# Minibinder edits against an Asticcacaulis polyketide cyclase

This site on a polyketide cyclase from Asticcacaulis combines two kinds of chemistry. Flexible methionines and aromatic rings form a greasy surface, while arginines and lysines lie alongside it. A binder has to cover the first and accommodate the second.

Target sequence: MAGVETTKGSYGHSREASVDVAATPDLVFAHMDDQSKLGSHMEKPSMMMMGGRMTYEFDAAKGQAVGSVIKMGGGFLGVKLSVEEVITVHDPPRRKVWETCGQSQILIIGAYRMGFEITPAKGGSHLRVFIDYNHLTTFFGGILSLCFASIYARWCVSQMASDARRAFLPRLKPVAD

Starting binder, 69 residues: LKKLIKKFFKRFQYNLEQFIEYQKYLYEKNGGGKGLEDLDEDDREDLINDFEMFLVMNVVAFVYTLKNQ

Modelled complex:
């Protein structure tokens, strides 16, 4: 019942980013859907969080089916980060959506729903990445949200979109070894 | 408070050095050996966005340090 109700959640804020990707929708979806690759790409934030580490715990579906749960956690200057996400839409090759569930400890934004949509386009695919989110409601969390939530949300969707575009760029100048 | 601010700037300087080295590594690996000064417009925009988030995360860390006092 709780998973069904998450699609009715109200979110006060939204950000999105779109890119054209030089790959078929099937390839783009597979890239975006591989949570082990996504975890590798998301290690940037831990480097930028002054050496904080993010951990991922997957269930049997590995985030690749509706109802699959992904648990993310980490330490950041003595503050515990924890987020649980559940996949609510998994419609290859077109669409995947997930949202926060359970008890979460987040630094800049509150509850969110995030996902991507892929449509065929000339030269490959058009990818749209979105996040719908709320501000934190605690005193310090609310202040951080007012100051930084939109910047963080924009960065999240832009990073996911840009990482997908880069993954399929033609290599016109080979790397010198 | 003054001591905490001094610690923040020391840590920020270290974090900035790490950020720069990490970005150099990324663009050398993915950009055919380019230095940061030779990035194209798309890569430069990505670097600027990453730097903005780097600044935000350092401020967030400082706020949590103050809260724990």
């Amino acid at each position: 019942m709780a998973g069904v109700e998450t699609t009715k959640g109200s979110y006060g804020h939204s950000r999105e980013a779109s890119v054209d990707v030089a790959a078929t929708p099937d390839l783009v979806f597979a890239h975006m859907d591989d949570q082990s690759k996504l975890g590798s790409h998301m290690e940037k934030p831990s480097m930028m969080m002054m050496g904080g580490r993010m951990t991922y715990e997957f269930d049997a579906a590995k985030g690749q089916a509706v109802g699959s749960v992904i648990k993310m956690g980490g330490g950041f200057l003595g503050v515990k980060l924890s987020v649980e996400e559940v996949i609510t839409v998994h419609d290859p090759p077109r669409r995947k959506v997930w949202e926060t569930c359970g008890q979460s400890q987040i630094l800049i934004i509150g509850a969110y729903r995030m996902g991507f949509e892929i449509t065929p386009a000339k030269g490959g695919s058009h990818l749209r990445v979105f996040i719908d989110y709320n501000h934190l409601t605690t005193f310090f969390g609310g202040i951080l949200s007012l100051c930084f939530a939109s910047i963080y949300a924009r960065w999240c969707v832009s990073q996911m979109a840009s990482d997908a575009r880069r993954a399929f760029l033609p290599r016109l100048k080979p790397v010198a070894d | 408070l003054k001591k905490l601010i001094k610690k923040f700037f020391k840590r920020f300087q270290y974090n900035l050095e790490q950020f720069i080295e990490y970005q150099k590594y990324l663009y050398e690996k993915n950009g055919g050996g380019k230095g940061l000064e030779d990035l194209d417009e798309d890569d430069r925009e990505d670097l600027i966005n990453d730097f903005e988030m780097f600044l935000v995360m350092n401020v967030v860390a400082f706020v949590y340090t103050l809260k724990n006092q």

All structures and outcomes here are computed, with each edit judged from a predicted complex and nothing measured. Every edit is made in the binder, on the best design so far, called the parent sequence. At the start, the binder's second helix supplies most of the interface.

## Ala61 to Lys

Next to the parent sequence, the Ala61 to Lys variant is predicted to bind worse. Alanine touches target Leu77, and lysine also reaches target Met50. This puts a charge among nonpolar side chains, which probably costs more than the added contact returns. Binder Asp43 also loses its salt bridge to target Arg166.

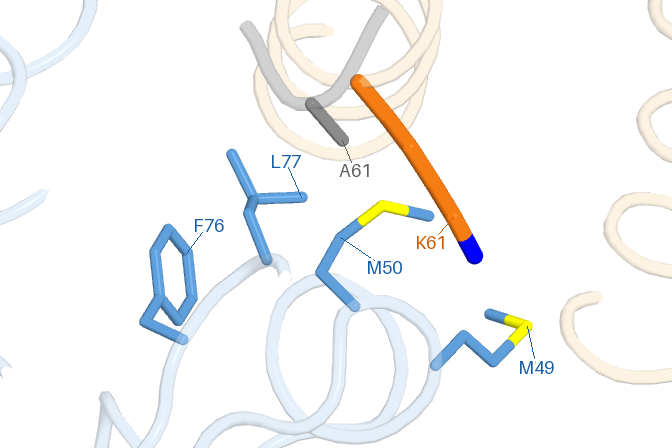
Ala61 to Lys near target Met50, Phe76 and Leu77, with the old side chain gray, the new one orange and target residues blue. Here and below, any dashes link polar atoms that lie close in one sampled model; the text goes by what most predictions agree on, which may be fewer bonds.

## Asn58 to Asp

For the Asn58 to Asp variant, predicted affinity declines. The asparagine has no consistent target contact, and the variant cannot be placed on the target with confidence, so contacts do not explain the result.

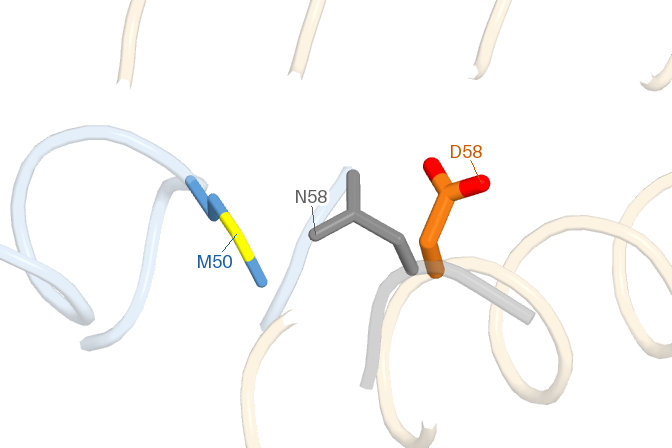
Asn58 to Asp beside target Met50.

## Val63 to Leu

Val63 to Leu registers a rise in predicted affinity. The side chain trades target Leu144 for Phe140, a ring that binder Tyr64 now meets too. Leucine's longer reach may suit this nonpolar patch, and it generally favors helices more than valine does. This variant becomes the parent sequence.

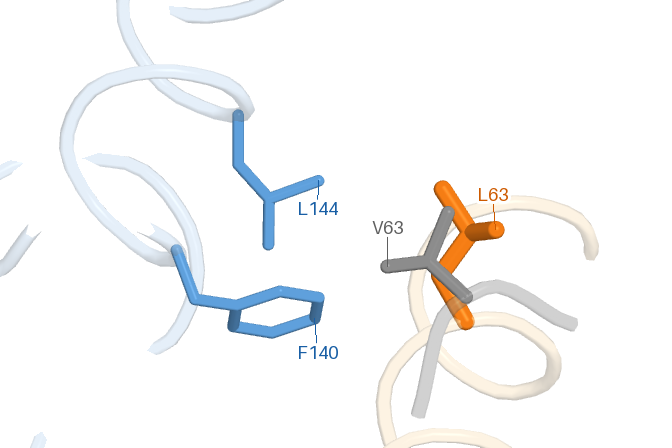
Val63 to Leu with target Phe140 and Leu144.

## Tyr22 to Phe and Leu26 to Phe

With Tyr22 to Phe and Leu26 to Phe, the binder likely ranks above the parent sequence in predicted binding. Position 22 moves from target Met48 to Glu43, Lys44 and Met47. Leu26 only grazes target Arg166, whereas Phe26 rests against both it and Lys44. Aromatic rings can cover the carbon stems of charged side chains, which may explain the gain, though neither edit is tested alone. Both are carried forward.

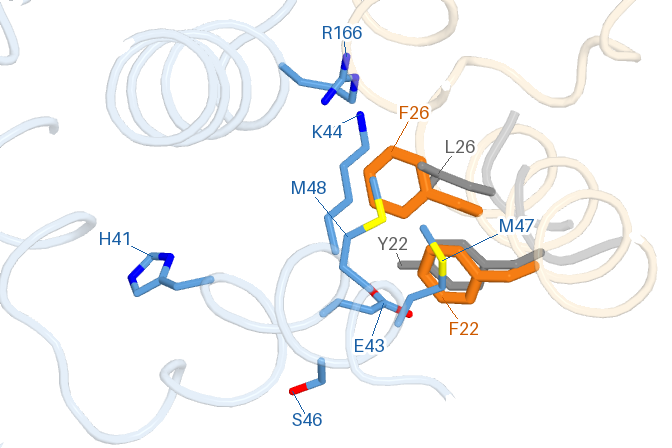
Tyr22 to Phe and Leu26 to Phe among target Glu43, Lys44, Met47, Met48 and Arg166.

## Asn49 to Ile, Val56 to Ser and Val60 to Ile

Against the parent sequence, the variant with Asn49 to Ile, Val56 to Ser and Val60 to Ile is expected to bind better. Position 49 exchanges a hydrogen bond to target Arg154 for close contact with Arg154, Trp155 and Ser158. Ser56 keeps target Phe148 but releases Ile151. Ile60 retains target Ile108 and Phe148 and adds Phe76 and Leu144. Fuller nonpolar coverage is a plausible cause, but the credit cannot be divided. All three edits join the parent sequence.

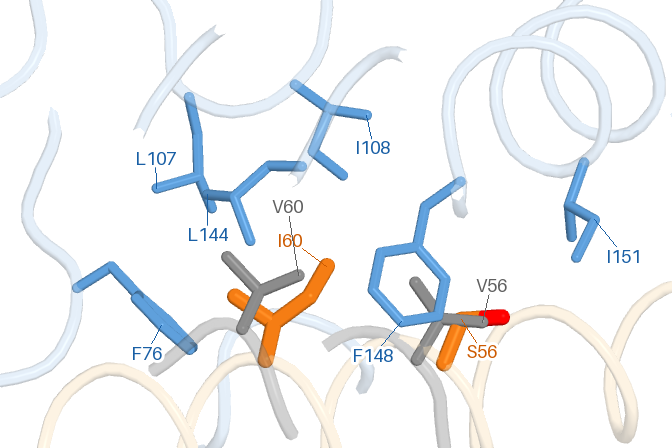
Val60 to Ile and Val56 to Ser with target Phe76, Ile108, Leu144, Phe148 and Ile151.

## Phe54 to His

For Phe54 to His, modelled affinity falls sharply. Phenylalanine lies against target Met48, while the more polar histidine meets Ser46 instead. The binder shifts, and its Phe19 and Phe22 lose target contacts. This suggests that the nonpolar ring helps position the first helix as well as its own.

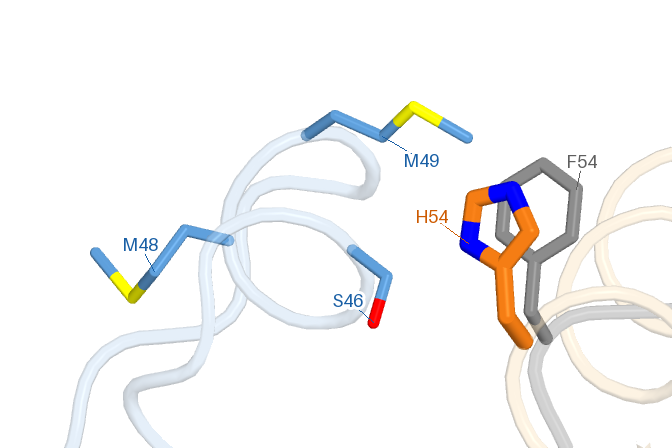
Phe54 to His near target Ser46, Met48 and Met49.

## Phe26 to Glu, Asp42 to Gln and Met53 to Phe

Phe26 to Glu, Asp42 to Gln and Met53 to Phe together lower predicted affinity. Glu26 gives up the ring's contacts with target Lys44 and Arg166, despite its complementary charge. Gln42 still touches target Arg165. Phe53 keeps target Met48, Tyr152 and Trp155 but loses Ile151, perhaps because a rigid ring adapts less well than methionine. The parent sequence stays.

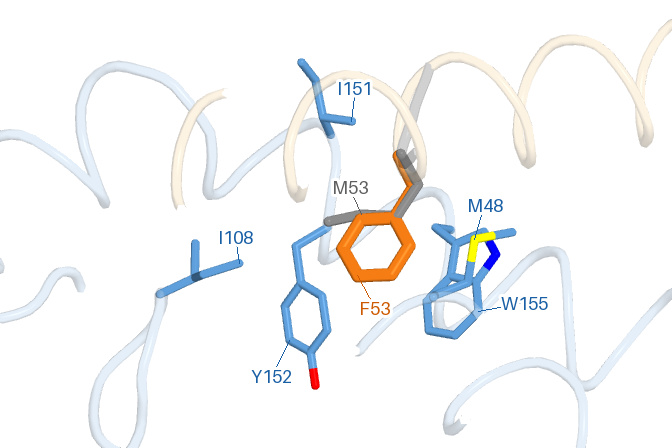
Met53 to Phe among target Met48, Ile151, Tyr152 and Trp155.

## Asp42 to Glu

With Asp42 to Glu, the binder likely ranks alongside the parent sequence in predicted binding. The longer acid adds a salt bridge to the existing contact with target Arg165. Binder Asp43 and Asp46 already pair with that arginine, so another partner may add little. The edit is not kept.

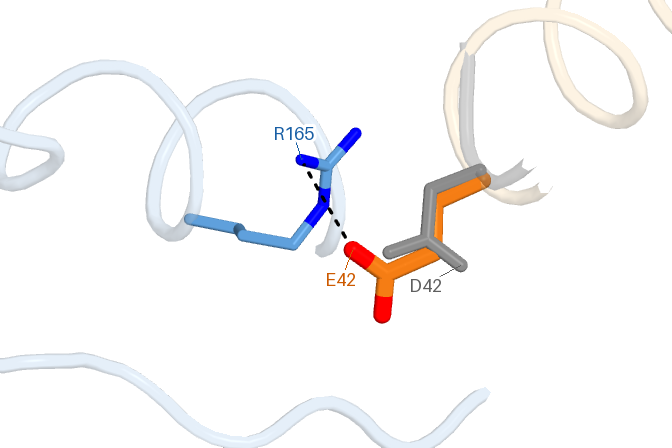
Asp42 to Glu beside target Arg165.

## Ile49 to Ala and Met57 to Arg

The variant with Ile49 to Ala and Met57 to Arg is predicted to bind far worse than the parent sequence. Ala49 loses target Arg154 and Ser158 and only brushes Trp155. Position 57 leaves target Phe76 and sets a charge against Met48, Met49 and Met50. Either the lost coverage or the misplaced charge could be responsible.

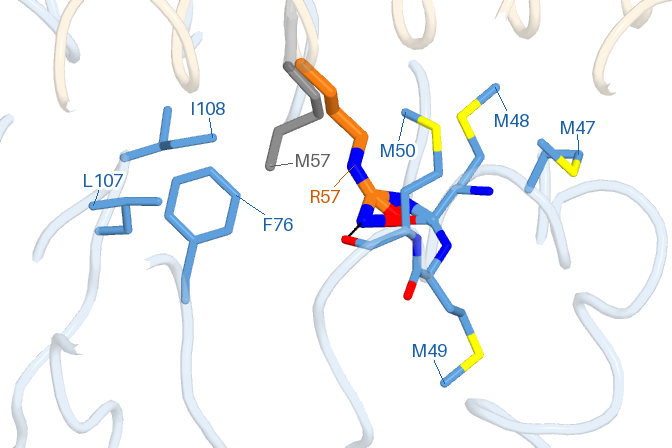
Met57 to Arg near target Met48, Met49, Met50 and Phe76.

## Tyr27 to Leu, Ile49 to Val and Ala61 to Leu

With Tyr27 to Leu, Ile49 to Val and Ala61 to Leu, computed affinity declines. Leu27 loses tyrosine's hydrogen bond and close contact with target Arg166. The shorter Val49 reaches only target Trp155. Leu61 keeps target Met50 but swaps Phe76 for Leu77. All the new residues are nonpolar, so shape and the lost hydrogen bond may matter more here than greasiness.

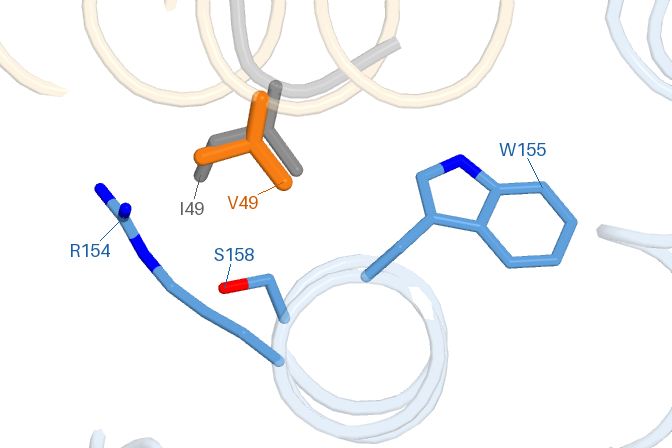
Ile49 to Val with target Arg154, Trp155 and Ser158.

## Lys29 to Asp and Ser56 to Leu

Lys29 to Asp with Ser56 to Leu brings a large drop in predicted affinity. Lys29 skims target Lys173 and Pro174, while aspartate has no lasting contact. Leu56 adds target Ile151 to Phe148, but binder Met53, Val59 and Leu63 lose their contacts with target Ile151, Phe148 and Phe140, respectively. Leucine may crowd its neighbors, though its effect is not isolated.

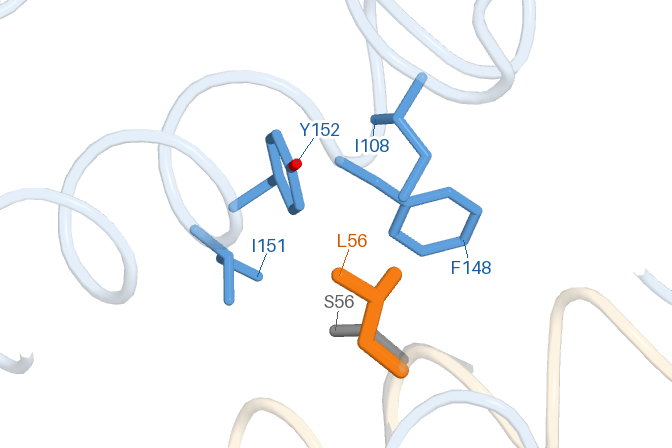
Ser56 to Leu near target Phe148 and Ile151.

## Phe19 to Leu and Lys29 to Glu

With Phe19 to Leu and Lys29 to Glu, the binder likely ranks far below the parent sequence in predicted binding. Leu19 no longer reaches target Met47, and Glu29 finds no stable partner. Binder Asp50 also loses close contact with target Lys44 and Met48. The missing ring is a plausible cause, but both variants with an acid at position 29 fare much worse, so that charge reversal may contribute.

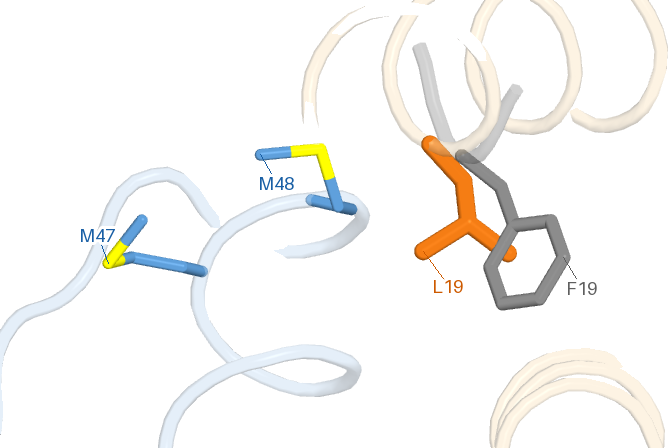
Phe19 to Leu beside target Met47 and Met48.

## Asp43 to Ser, Ile49 to Pro and Glu52 to Gln

Relative to the parent sequence, the variant with Asp43 to Ser, Ile49 to Pro and Glu52 to Gln is expected to bind worse. Ser43 replaces salt bridges to target Arg165 and Arg166 with a hydrogen bond to Arg165. Gln52 makes a similar exchange at target Arg154. Pro49 scarcely meets target Trp155 and may strain the helix. Any of these could contribute.

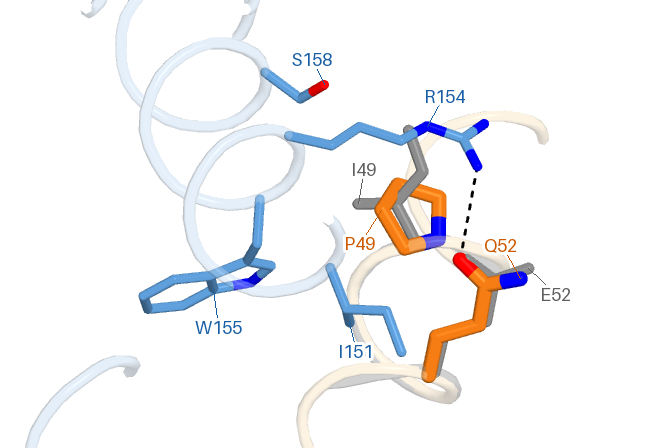
Ile49 to Pro and Glu52 to Gln with target Arg154, Trp155 and Ser158.

## Phe54 to Gly and Ala61 to Ser

For Phe54 to Gly with Ala61 to Ser, predicted affinity falls steeply. Gly54 loses target Met48 and only grazes Ser46. Ser61 trades alanine's contacts with target Met50 and Phe76 for a faint touch on Met50 and Leu77. Binder Phe19 and Phe22 lose the same contacts as with His54, pointing to the missing ring, although serine may share the cost.

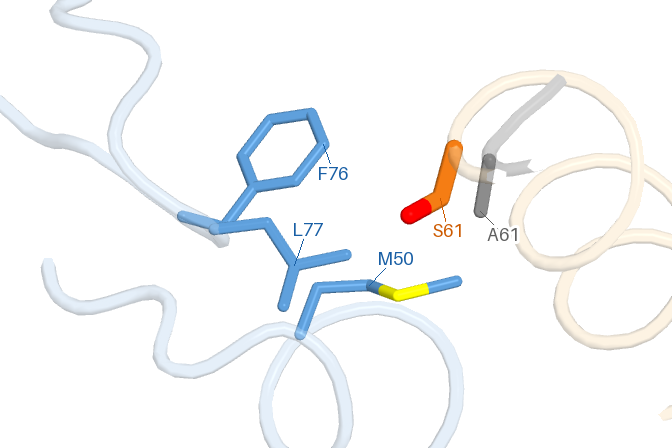
Ala61 to Ser near target Met50, Phe76 and Leu77.

## Tyr64 to Phe

Tyr64 to Phe leaves predicted affinity about level. The ring keeps target Val79, Leu107 and Phe140 and adds Phe76 and Leu144, while binder Ala61 loses target Phe76. The hydroxyl appears dispensable, but removing it brings no clear gain, so Tyr64 stays.

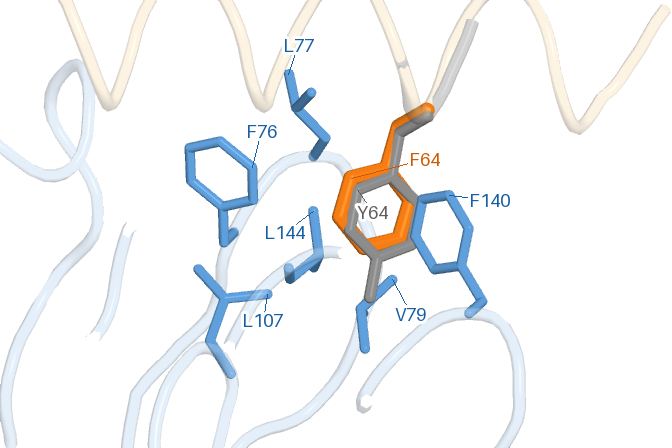
Tyr64 to Phe among target Phe76, Val79, Leu107, Phe140 and Leu144.

## The resulting design

The best design carries Tyr22 to Phe, Leu26 to Phe, Asn49 to Ile, Val56 to Ser, Val60 to Ile and Val63 to Leu. It is predicted to bind far better than the starting binder, with a confidently modelled interface.

Final binder: LKKLIKKFFKRFQYNLEQFIEFQKYFYEKNGGGKGLEDLDEDDREDLIIDFEMFLSMNVIAFLYTLKNQ

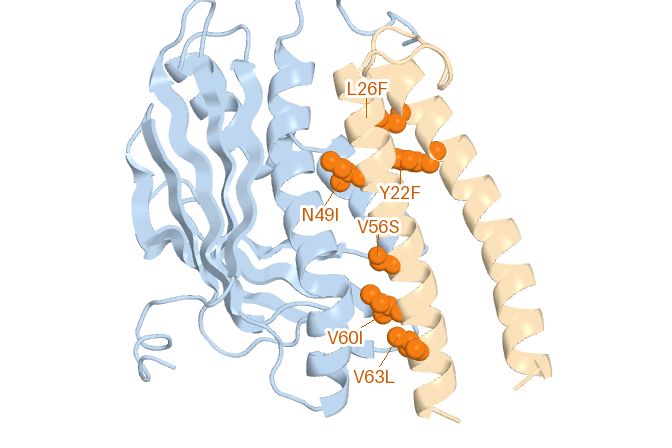
The final complex, with the target pale blue, the binder pale orange and side chains that differ from the start as orange spheres.

## What this target wants from a binder

The predictions favor a nonpolar face on the binder's second helix. Ile49 and Met53 cover target Trp155, Phe54 meets target Met48, Met57 and Ile60 meet target Phe76, and Leu63 and an aromatic ring at 64 reach target Phe140. Small residues appear to suit binder positions 56 and 61. On the first helix, rings at 19, 22 and 26 are favored along target Met47, Lys44 and Arg166, with Tyr27 hydrogen bonding to Arg166.

Binder Asp43, Asp46, Asp50 and Glu52 pair with the target's basic residues, though an extra salt bridge from position 42 brings no predicted gain.

Single edits argue against His54, Asp58 and Lys61 in the binder. Combined edits argue more tentatively against shrinking Ile49 or Phe19, enlarging Ser56, charging position 57, neutralizing Asp43 and Glu52, and placing acids at 26 or 29.